# Shaping a minibinder against an Oceanospirillaceae thioesterase

A phenylalanine stands out on one strand of this Oceanospirillaceae thioesterase, at the end of a hydrophobic stretch. Lysines and arginines surround it, and a 77-residue minibinder is modelled against the site.

Target: MALFQMEFHPRWSDLDPNQHLRHTAYNDLATQVRFTFLQEHGFSQERFMELGIGAVLFREETTFRKEIGMSDTFLVDFDVVDLSKTGKRWKFAHNFWLIRETEDGSEQKIKAATVSVEGSWINLSTRKFTSPPPELLTLFQSLTA

Starting binder: GRSYFVESYVYDPEEQRLVADGYAAGPDDPSVFFEGELEELTIPARIDENGHFVSLDPDFDIAYDEEDNDYSIYNNQ

Co-folded model of the target and the binder:
């Protein structure tokens, strides 16, 4: 399955005093991409409420490689890094790609950062950890190859 | 009750004591998307014939997931 990604341009409010994308913006953008992916595949917040399933975040980690400045265009993707056998436990990652033109007019992608998240699904009625709906598990499994 | 996804544990068979770190989720958590708090639990426990933990405290259930090979703990109060 093709990698899901979204294009962004920094806004003035996203910058730190050094004119770079502030460190807190990375988690915010990664979260936006993750929810957008889920919504586009039929798993809105309303759908999760209808299915009686929620998500619990256990850990977030951001690795910084190259600064993103006001004039940059960048992509943020969504990847499934690991799943338990039932899909109950998950790890997702979001790479941040700087897009720059080379001298001949072609595009160059430079990895600027990675946001990783991990957690589990929870049954909203019992509040016990559970596997995701089968359709969602299948979707995630298609991304782990 | 409050649920815990077990991240790590230490078991003392002489004391029959399970000390677990688990990500907690409770009945009062308000939304479909939230952070699990890492908490430490100390539960009296034994090992059954299959090598899995069983709670000796009636307030707690220890569940082993054979497919994923992980534990969760439920406070049934």
């Amino acid at each position: 399955m093709a990698l899901f990604q979204m294009e962004f341009h920094p806004r003035w409010s996203d910058l730190d005093p050094n004119q770079h994308l502030r460190h807190t913006a990375y988690n915010d953008l990664a979260t936006q991409v993750r929810f957008t992916f889920l919504q586009e595949h039929g798993f809105s917040q309303e759908r999760f409420m209808e299915l009686g399933i929620g998500a619990v975040l256990f850990r977030e980690e951001t690795t910084f490689r190259k600064e993103i400045g006001m004039s940059d265009t960048f992509l943020v993707d969504f990847d499934v890094v690991d799943l338990s056998k039932t899909g109950k436990r998950w790890k997702f990652a979001h790479n941040f790609w700087l897009i720059r033109e080379t001298e001949d007019g072609s595009e160059q992608k430079i990895k600027a950062a990675t946001v990783s998240v991990e957690g589990s699904w929870i049954n909203l009625s019992t509040r016990k950890f559970t596997s995701p709906p089968p359709e969602l598990l299948t979707l995630f499994q298609s991304l782990t190859a | 009750g409050r649920s815990y996804f077990v991240e790590s544990y230490v078991y003392d068979p002489e004391e029959q004591r399970l000390v677990a770190d688990g990500y907690a989720a409770g009945p009062d958590d308000p939304s479909v998307f939230f952070e699990g708090e890492l908490e430490e639990l100390t539960i009296p426990a034994r090992i059954d014939e299959n090598g899995h933990f069983v709670s000796l405290d009636p307030d707690f259930d220890i569940a082993y997931d054979e497919e994923d090979n992980d534990y969760s703990i439920y406070n049934n109060q």

That phenylalanine is the target's F58. Every structure and outcome here comes from computer prediction, with nothing measured in an assay. Each round makes replacements in the binder and compares the variant with the working design, the best so far.

## The strands around target F58

Round 1. Is the Y23→F variant predicted to be a better binder than the working design?

Result: No, they are modelled as on par. Either ring rests against target F58, suggesting that the hydroxyl adds little. Binder E7 gains a salt bridge to target R59, but the working design stays.

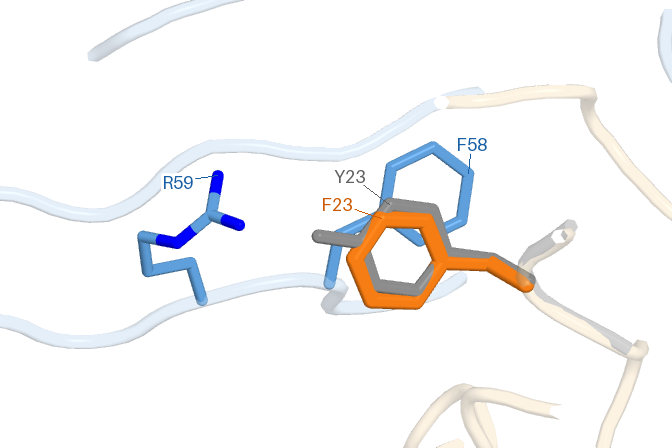
Y23→F near target F58 and R59, with the old side chain gray, the new one orange and target residues blue. Here and below, any dashes link polar atoms that lie close in one sampled model; a bond that most other predictions lack is treated as absent in the text.

Round 2. Do Y4→F, F5→S and F34→Y reduce the predicted hold on the target?

Result: Yes, the modelled hold is reduced. Serine at position 5 loses the ring's contacts with target K88 and R89. Y34 keeps its backbone hydrogen bonds and adds target L124, while position 4 still only grazes target F129. Losing the ring at 5 is a plausible cause, though it is not tested alone.

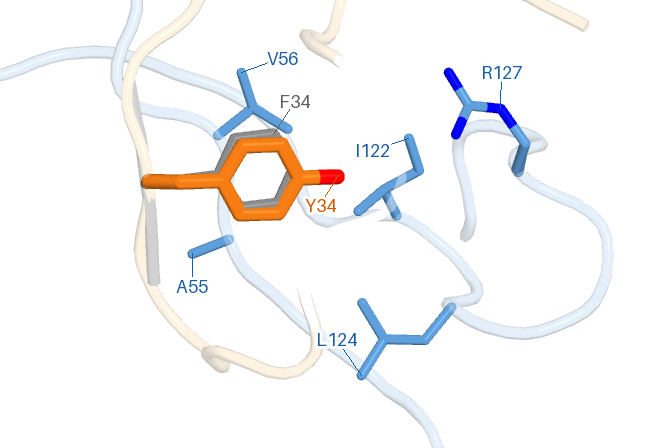
F34→Y among target A55, V56, I122 and L124.

Round 3. Does E35→K do anything to predicted binding?

Result: Not really, it is computed to be neutral. Both side chains merely brush target V56 and L57, so reversing the charge probably has little to disturb.

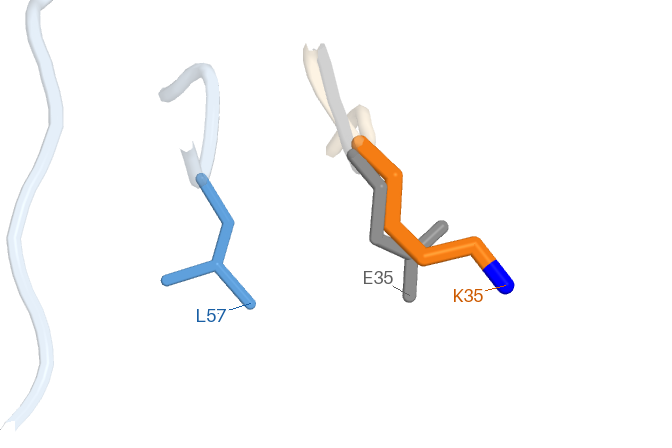
E35→K beside target L57.

Round 4. Is Y4→V tolerated without loss of predicted affinity?

Result: Yes, expected affinity is about unchanged. Tyrosine and valine both skim target F129, so this strand position seems not to need a ring. The starting binder remains the working design.

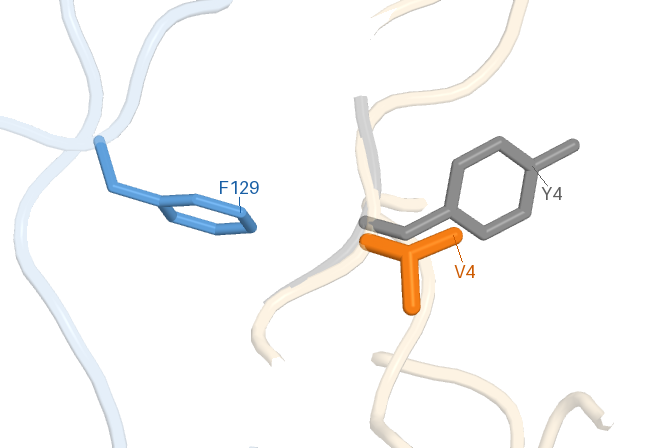
Y4→V beside target F129.

## The lysine-rich loop and the hydrophobic patch

Round 5. Do Y4→N, F5→L, D65→Y and D68→T make a better binder in the model?

Result: No, it is predicted to be far poorer. The variant cannot be placed reliably, so its contacts are unknown. In the working design, D65 pairs with target K88, and D68 hydrogen-bonds to the side chains of target S84 and T86 and the backbone of K85 and T86. Removing both carboxylates along with the F5 ring may strip away too much support.

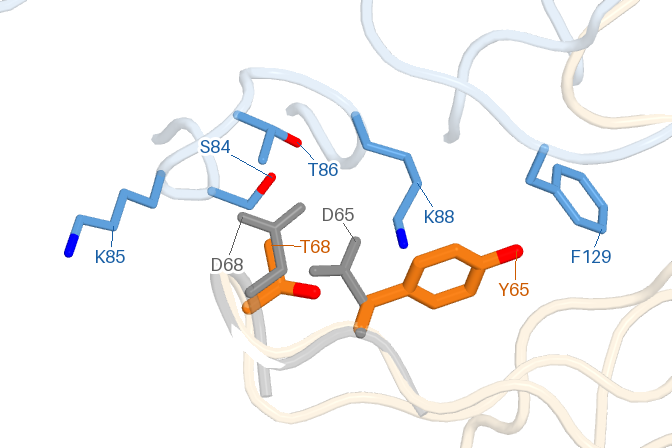
D68→T and D65→Y, laid onto the earlier pose, near target S84, K85, T86 and K88.

Round 6. Do V32→I, F33→R, E35→W and E67→D loosen the modelled hold?

Result: No, the predicted hold is about the same. Positions 32 and 33 give up their contacts with target A55 and the helix bearing Q45, F48 and M49. Meanwhile W35 settles against target L57, and D67 forms a salt bridge with target K85. Gains may offset losses, and nothing is carried forward.

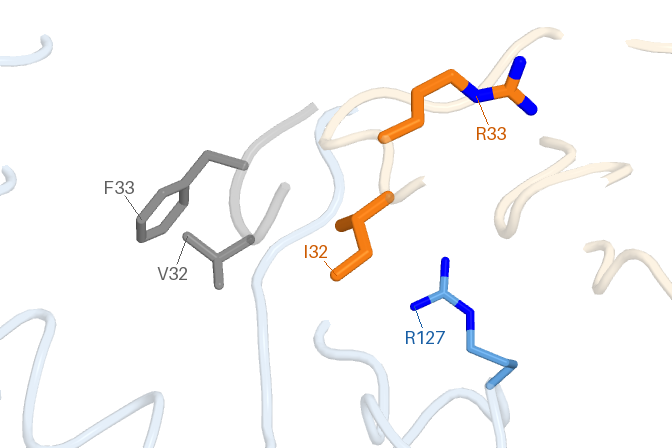
V32→I and F33→R near target R127, with the old binder laid onto the new pose.

Round 7. Does F5→W have any effect on computed binding?

Result: Yes, it weakens predicted binding. Tryptophan keeps the contacts with target F58, K88, R89 and F129 and also reaches S120, so the contacts do not explain the loss. Perhaps the larger ring fits this space less comfortably.

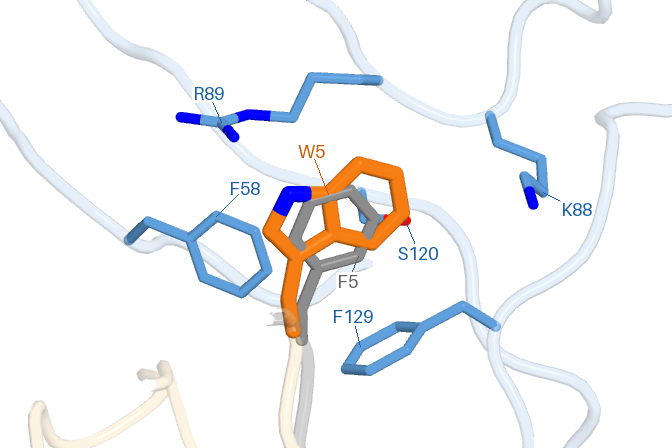
F5→W among target F58, K88, R89, S120 and F129.

Round 8. Can the binder take F33→W without losing predicted affinity?

Result: Yes, modelled affinity holds level. The ring stays with target F35 and A55 but trades Q45 and F48 for L38, W90 and W121. This looks like an even exchange of packing partners, and F33 is retained.

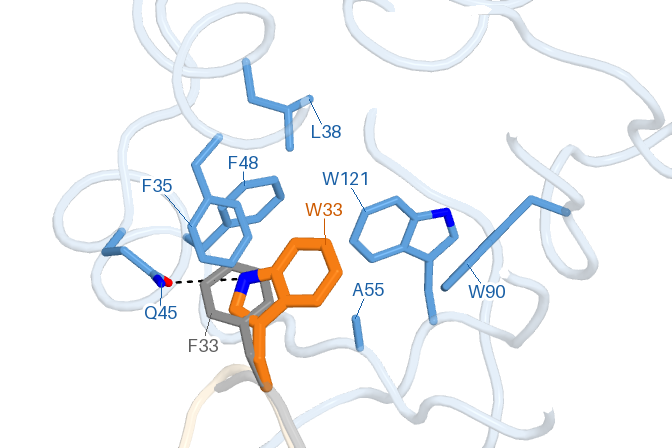
F33→W among target F35, L38, Q45, F48, A55, W90 and W121.

Round 9. Is the variant with Y23→I, D65→S and D68→H expected to bind better?

Result: No, it is a poorer binder in the model. I23 still meets target F58, but S65 loses the salt bridge to target K88, and H68 leaves the S84–T86 loop for target R89. The binder shifts, plausibly because it has lost its acidic hold on that loop.

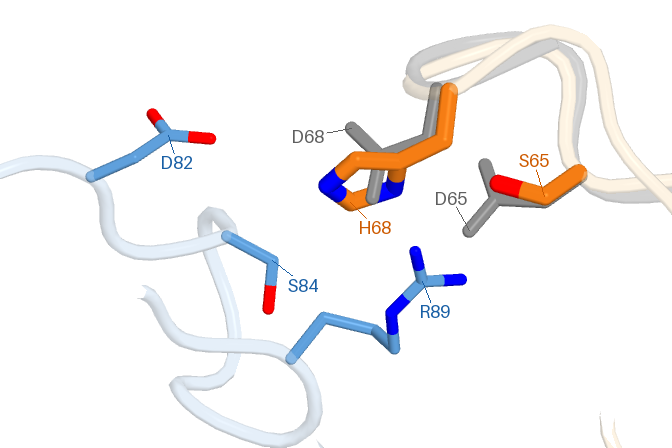
D68→H and D65→S near target D82, S84 and R89, with the old binder laid onto the new pose.

## The paired strands and their surroundings

Round 10. Does F34→M reduce the predicted hold?

Result: No, the modelled hold becomes firmer, and M34 enters the working design. Like phenylalanine, it pairs its backbone with target A55 and L57 and lies against V56 and I122. Unchanged partners leave the gain unexplained, though a flexible side chain may fit better than a rigid ring.

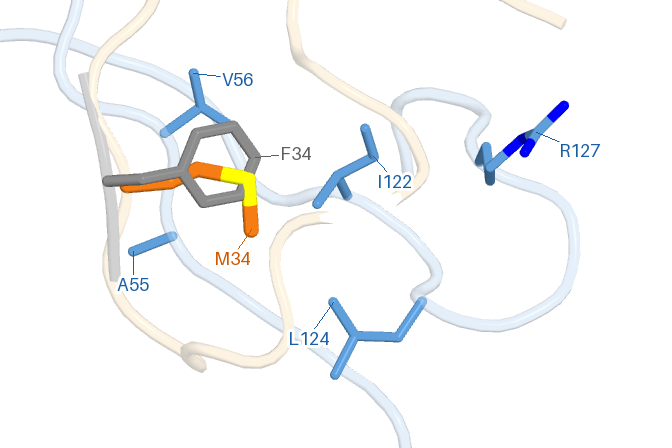
F34→M among target A55, V56, I122 and L124.

Round 11. Do F5→V, P27→A and D68→F change predicted binding?

Result: Yes, they weaken it greatly in the model. V5 no longer reaches target K88 or S120, and position 27 stays marginal. F68 finds target D82, R89, W90 and E118, but its ring cannot reproduce aspartate's hydrogen bonds. Binder E7 and D65 also lose their salt bridges. The new packing apparently cannot make up for these losses.

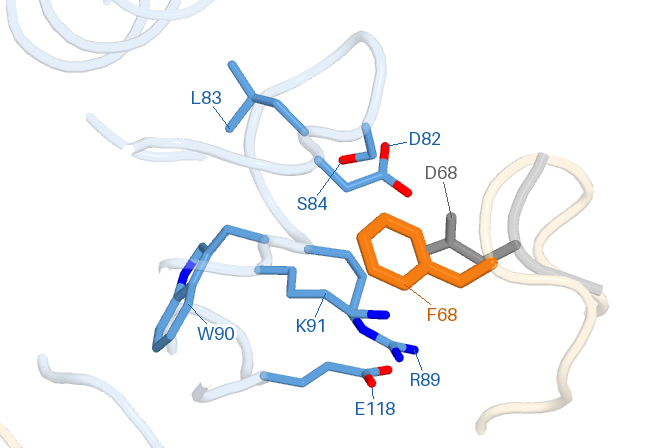
D68→F near target D82, S84, R89, W90 and E118, with the old binder laid onto the new pose.

Round 12. Are E7→Y, P30→A, G36→N and D70→E tolerated without loss of expected affinity?

Result: No, predicted affinity falls sharply. Y7 loses the salt bridge to target R89, N36 loses the backbone pairing with target L57, and E70 switches from target K88 to R89. The binder moves, bringing A30 against target G54 and pulling V32 off the helix. No single replacement can be blamed.

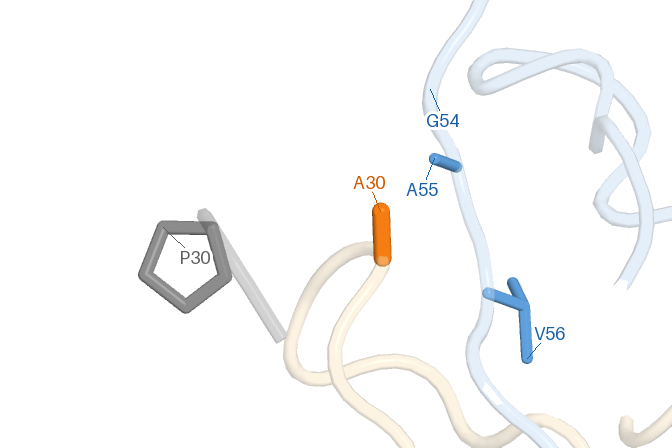
P30→A near target G54, A55 and V56, with the old binder laid onto the new pose.

Round 13. Do P13→E, Y23→F and N75→D give a better predicted binder?

Result: Yes, it is modelled as the better binder, and all three are kept. F23 stays against target F58, while E13 and D75 make no lasting contact. Elsewhere, binder E7 switches from target R89 to R59, D68 pairs with target K88, and Y74 hydrogen-bonds to the backbone of target F129. Y23→F alone was neutral earlier, so the added negative charge may help near this basic site, but that is an inference.

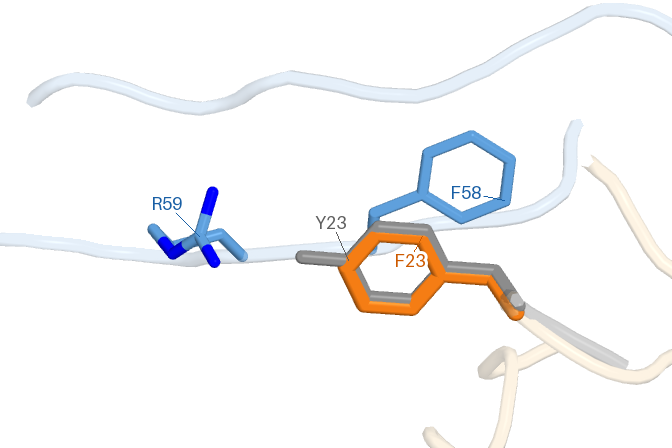
Y23→F beside target F58 and R59.

## The basic rim and the helix

Round 14. Does D28→W lessen the computed hold on the target?

Result: Yes, the predicted hold is reduced. Tryptophan lies against target R127, which aspartate only brushed, but binder P27 loses its backbone hydrogen bond to that arginine. The bulky ring may disturb the loop, and it removes a negative charge near a positive one.

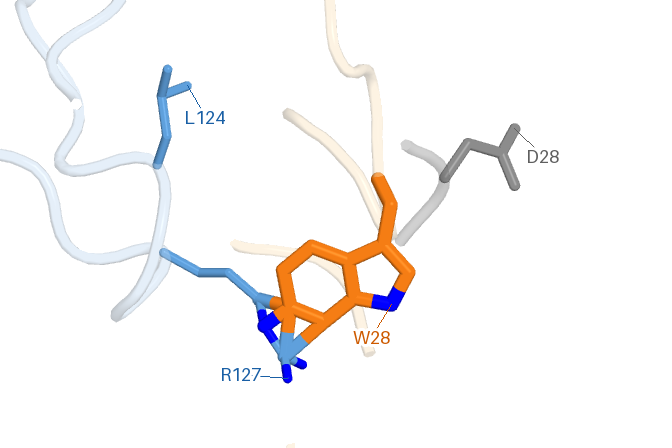
D28→W near target L124 and R127.

Round 15. Does D61→E make a difference to modelled binding?

Result: Not really, the prediction is neutral and D61 stays. The longer side chain reaches target K128 and forms a salt bridge. Surface ion pairs compete with water, which may be why this one adds little.

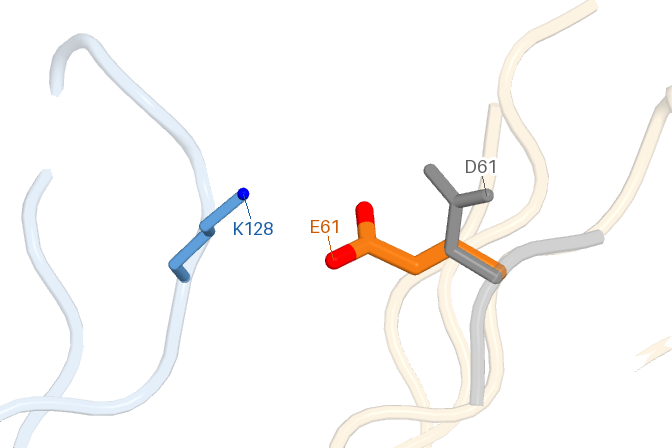
D61→E beside target K128.

Round 16. Are A25→V, V32→L, G36→A and D61→E tolerated without loss of predicted affinity?

Result: Yes, expected affinity even improves, and all four join the working design. V25 keeps contact with target V56, and L32 adds target Q45 to F48 and M49. A36 preserves the backbone pairing with target L57 while gaining contact with F58. E61 pairs with target K128, and binder D29 with target R127. Since D61→E alone was neutral, the slightly larger hydrophobic side chains are likely contributors, though none is isolated.

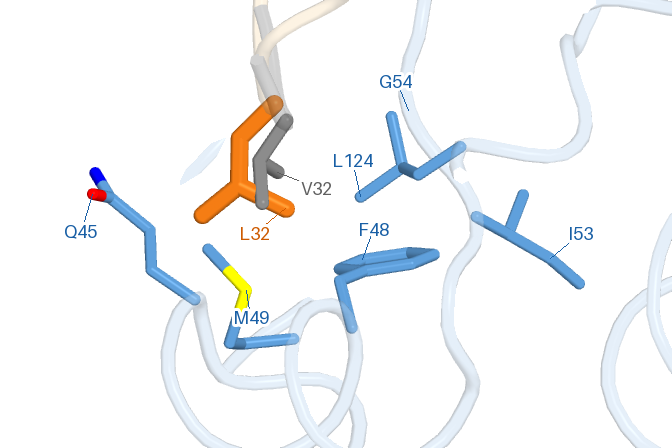
V32→L among target Q45, F48, M49, I53, G54 and L124.

Round 17. Is the variant with D28→N, D65→L and D68→T a better binder by prediction?

Result: No, it is computed to be far poorer. N28 loses a backbone hydrogen bond to target R127, L65 cannot form the salt bridge with target K88, and T68 leaves the S84–T86 loop for R89. Removing these carboxylates together probably undoes both local bonding and charge complementarity.

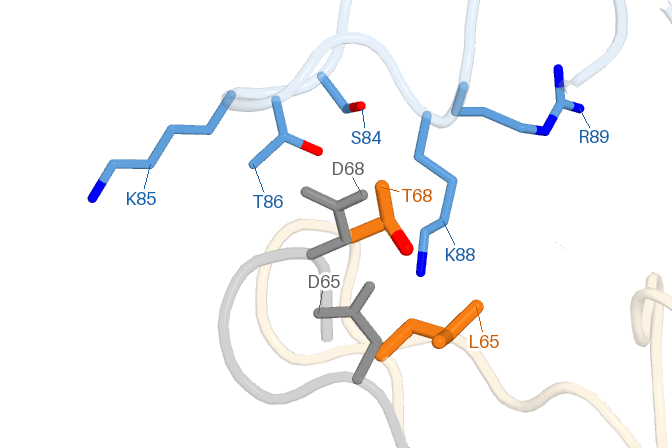
D68→T and D65→L near target S84, K85, T86, K88 and R89.

## What this target wants

The best design comes from round 16. It carries P13→E, Y23→F, A25→V, V32→L, F34→M, G36→A, D61→E and N75→D, and is predicted to bind far better than the start, with a confidently modelled interface.

Final binder: GRSYFVESYVYDEEEQRLVADGFAVGPDDPSLFMEAELEELTIPARIDENGHFVSLDPDFEIAYDEEDNDYSIYDNQ

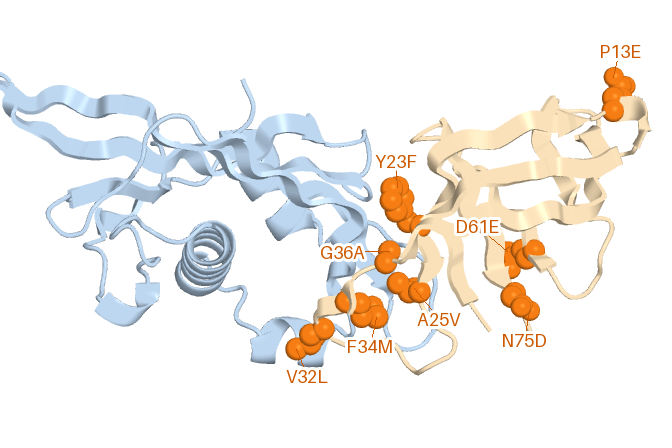
The final complex, with the target pale blue, the binder pale orange and the side chains that differ from the start as orange spheres.

The predictions favor backbone pairing from binder positions 32, 34 and 36 to target A55 and L57. Methionine is preferred to phenylalanine at 34. Leucine at 32, valine at 25 and alanine at 36 do well as a set, facing the target's helix, V56 and F58 respectively. Position 5 favors phenylalanine between target F58, K88, R89 and F129, while either phenylalanine or tyrosine suits 23.

Around this core, the predictions favor acidic binder residues: D68 at the target's S84–T86 loop, D65 and D70 at K88, E7 at R59 and R89, and D29 at R127. Every variant replacing D65 or D68 fares worse, though always alongside other replacements. Binder positions 4, 33 and 35 appear more forgiving.

The models argue against tryptophan at 5 or 28, against shrinking the side chain at 5, and against trading the polar hold on the target's lysine-rich loop for extra packing.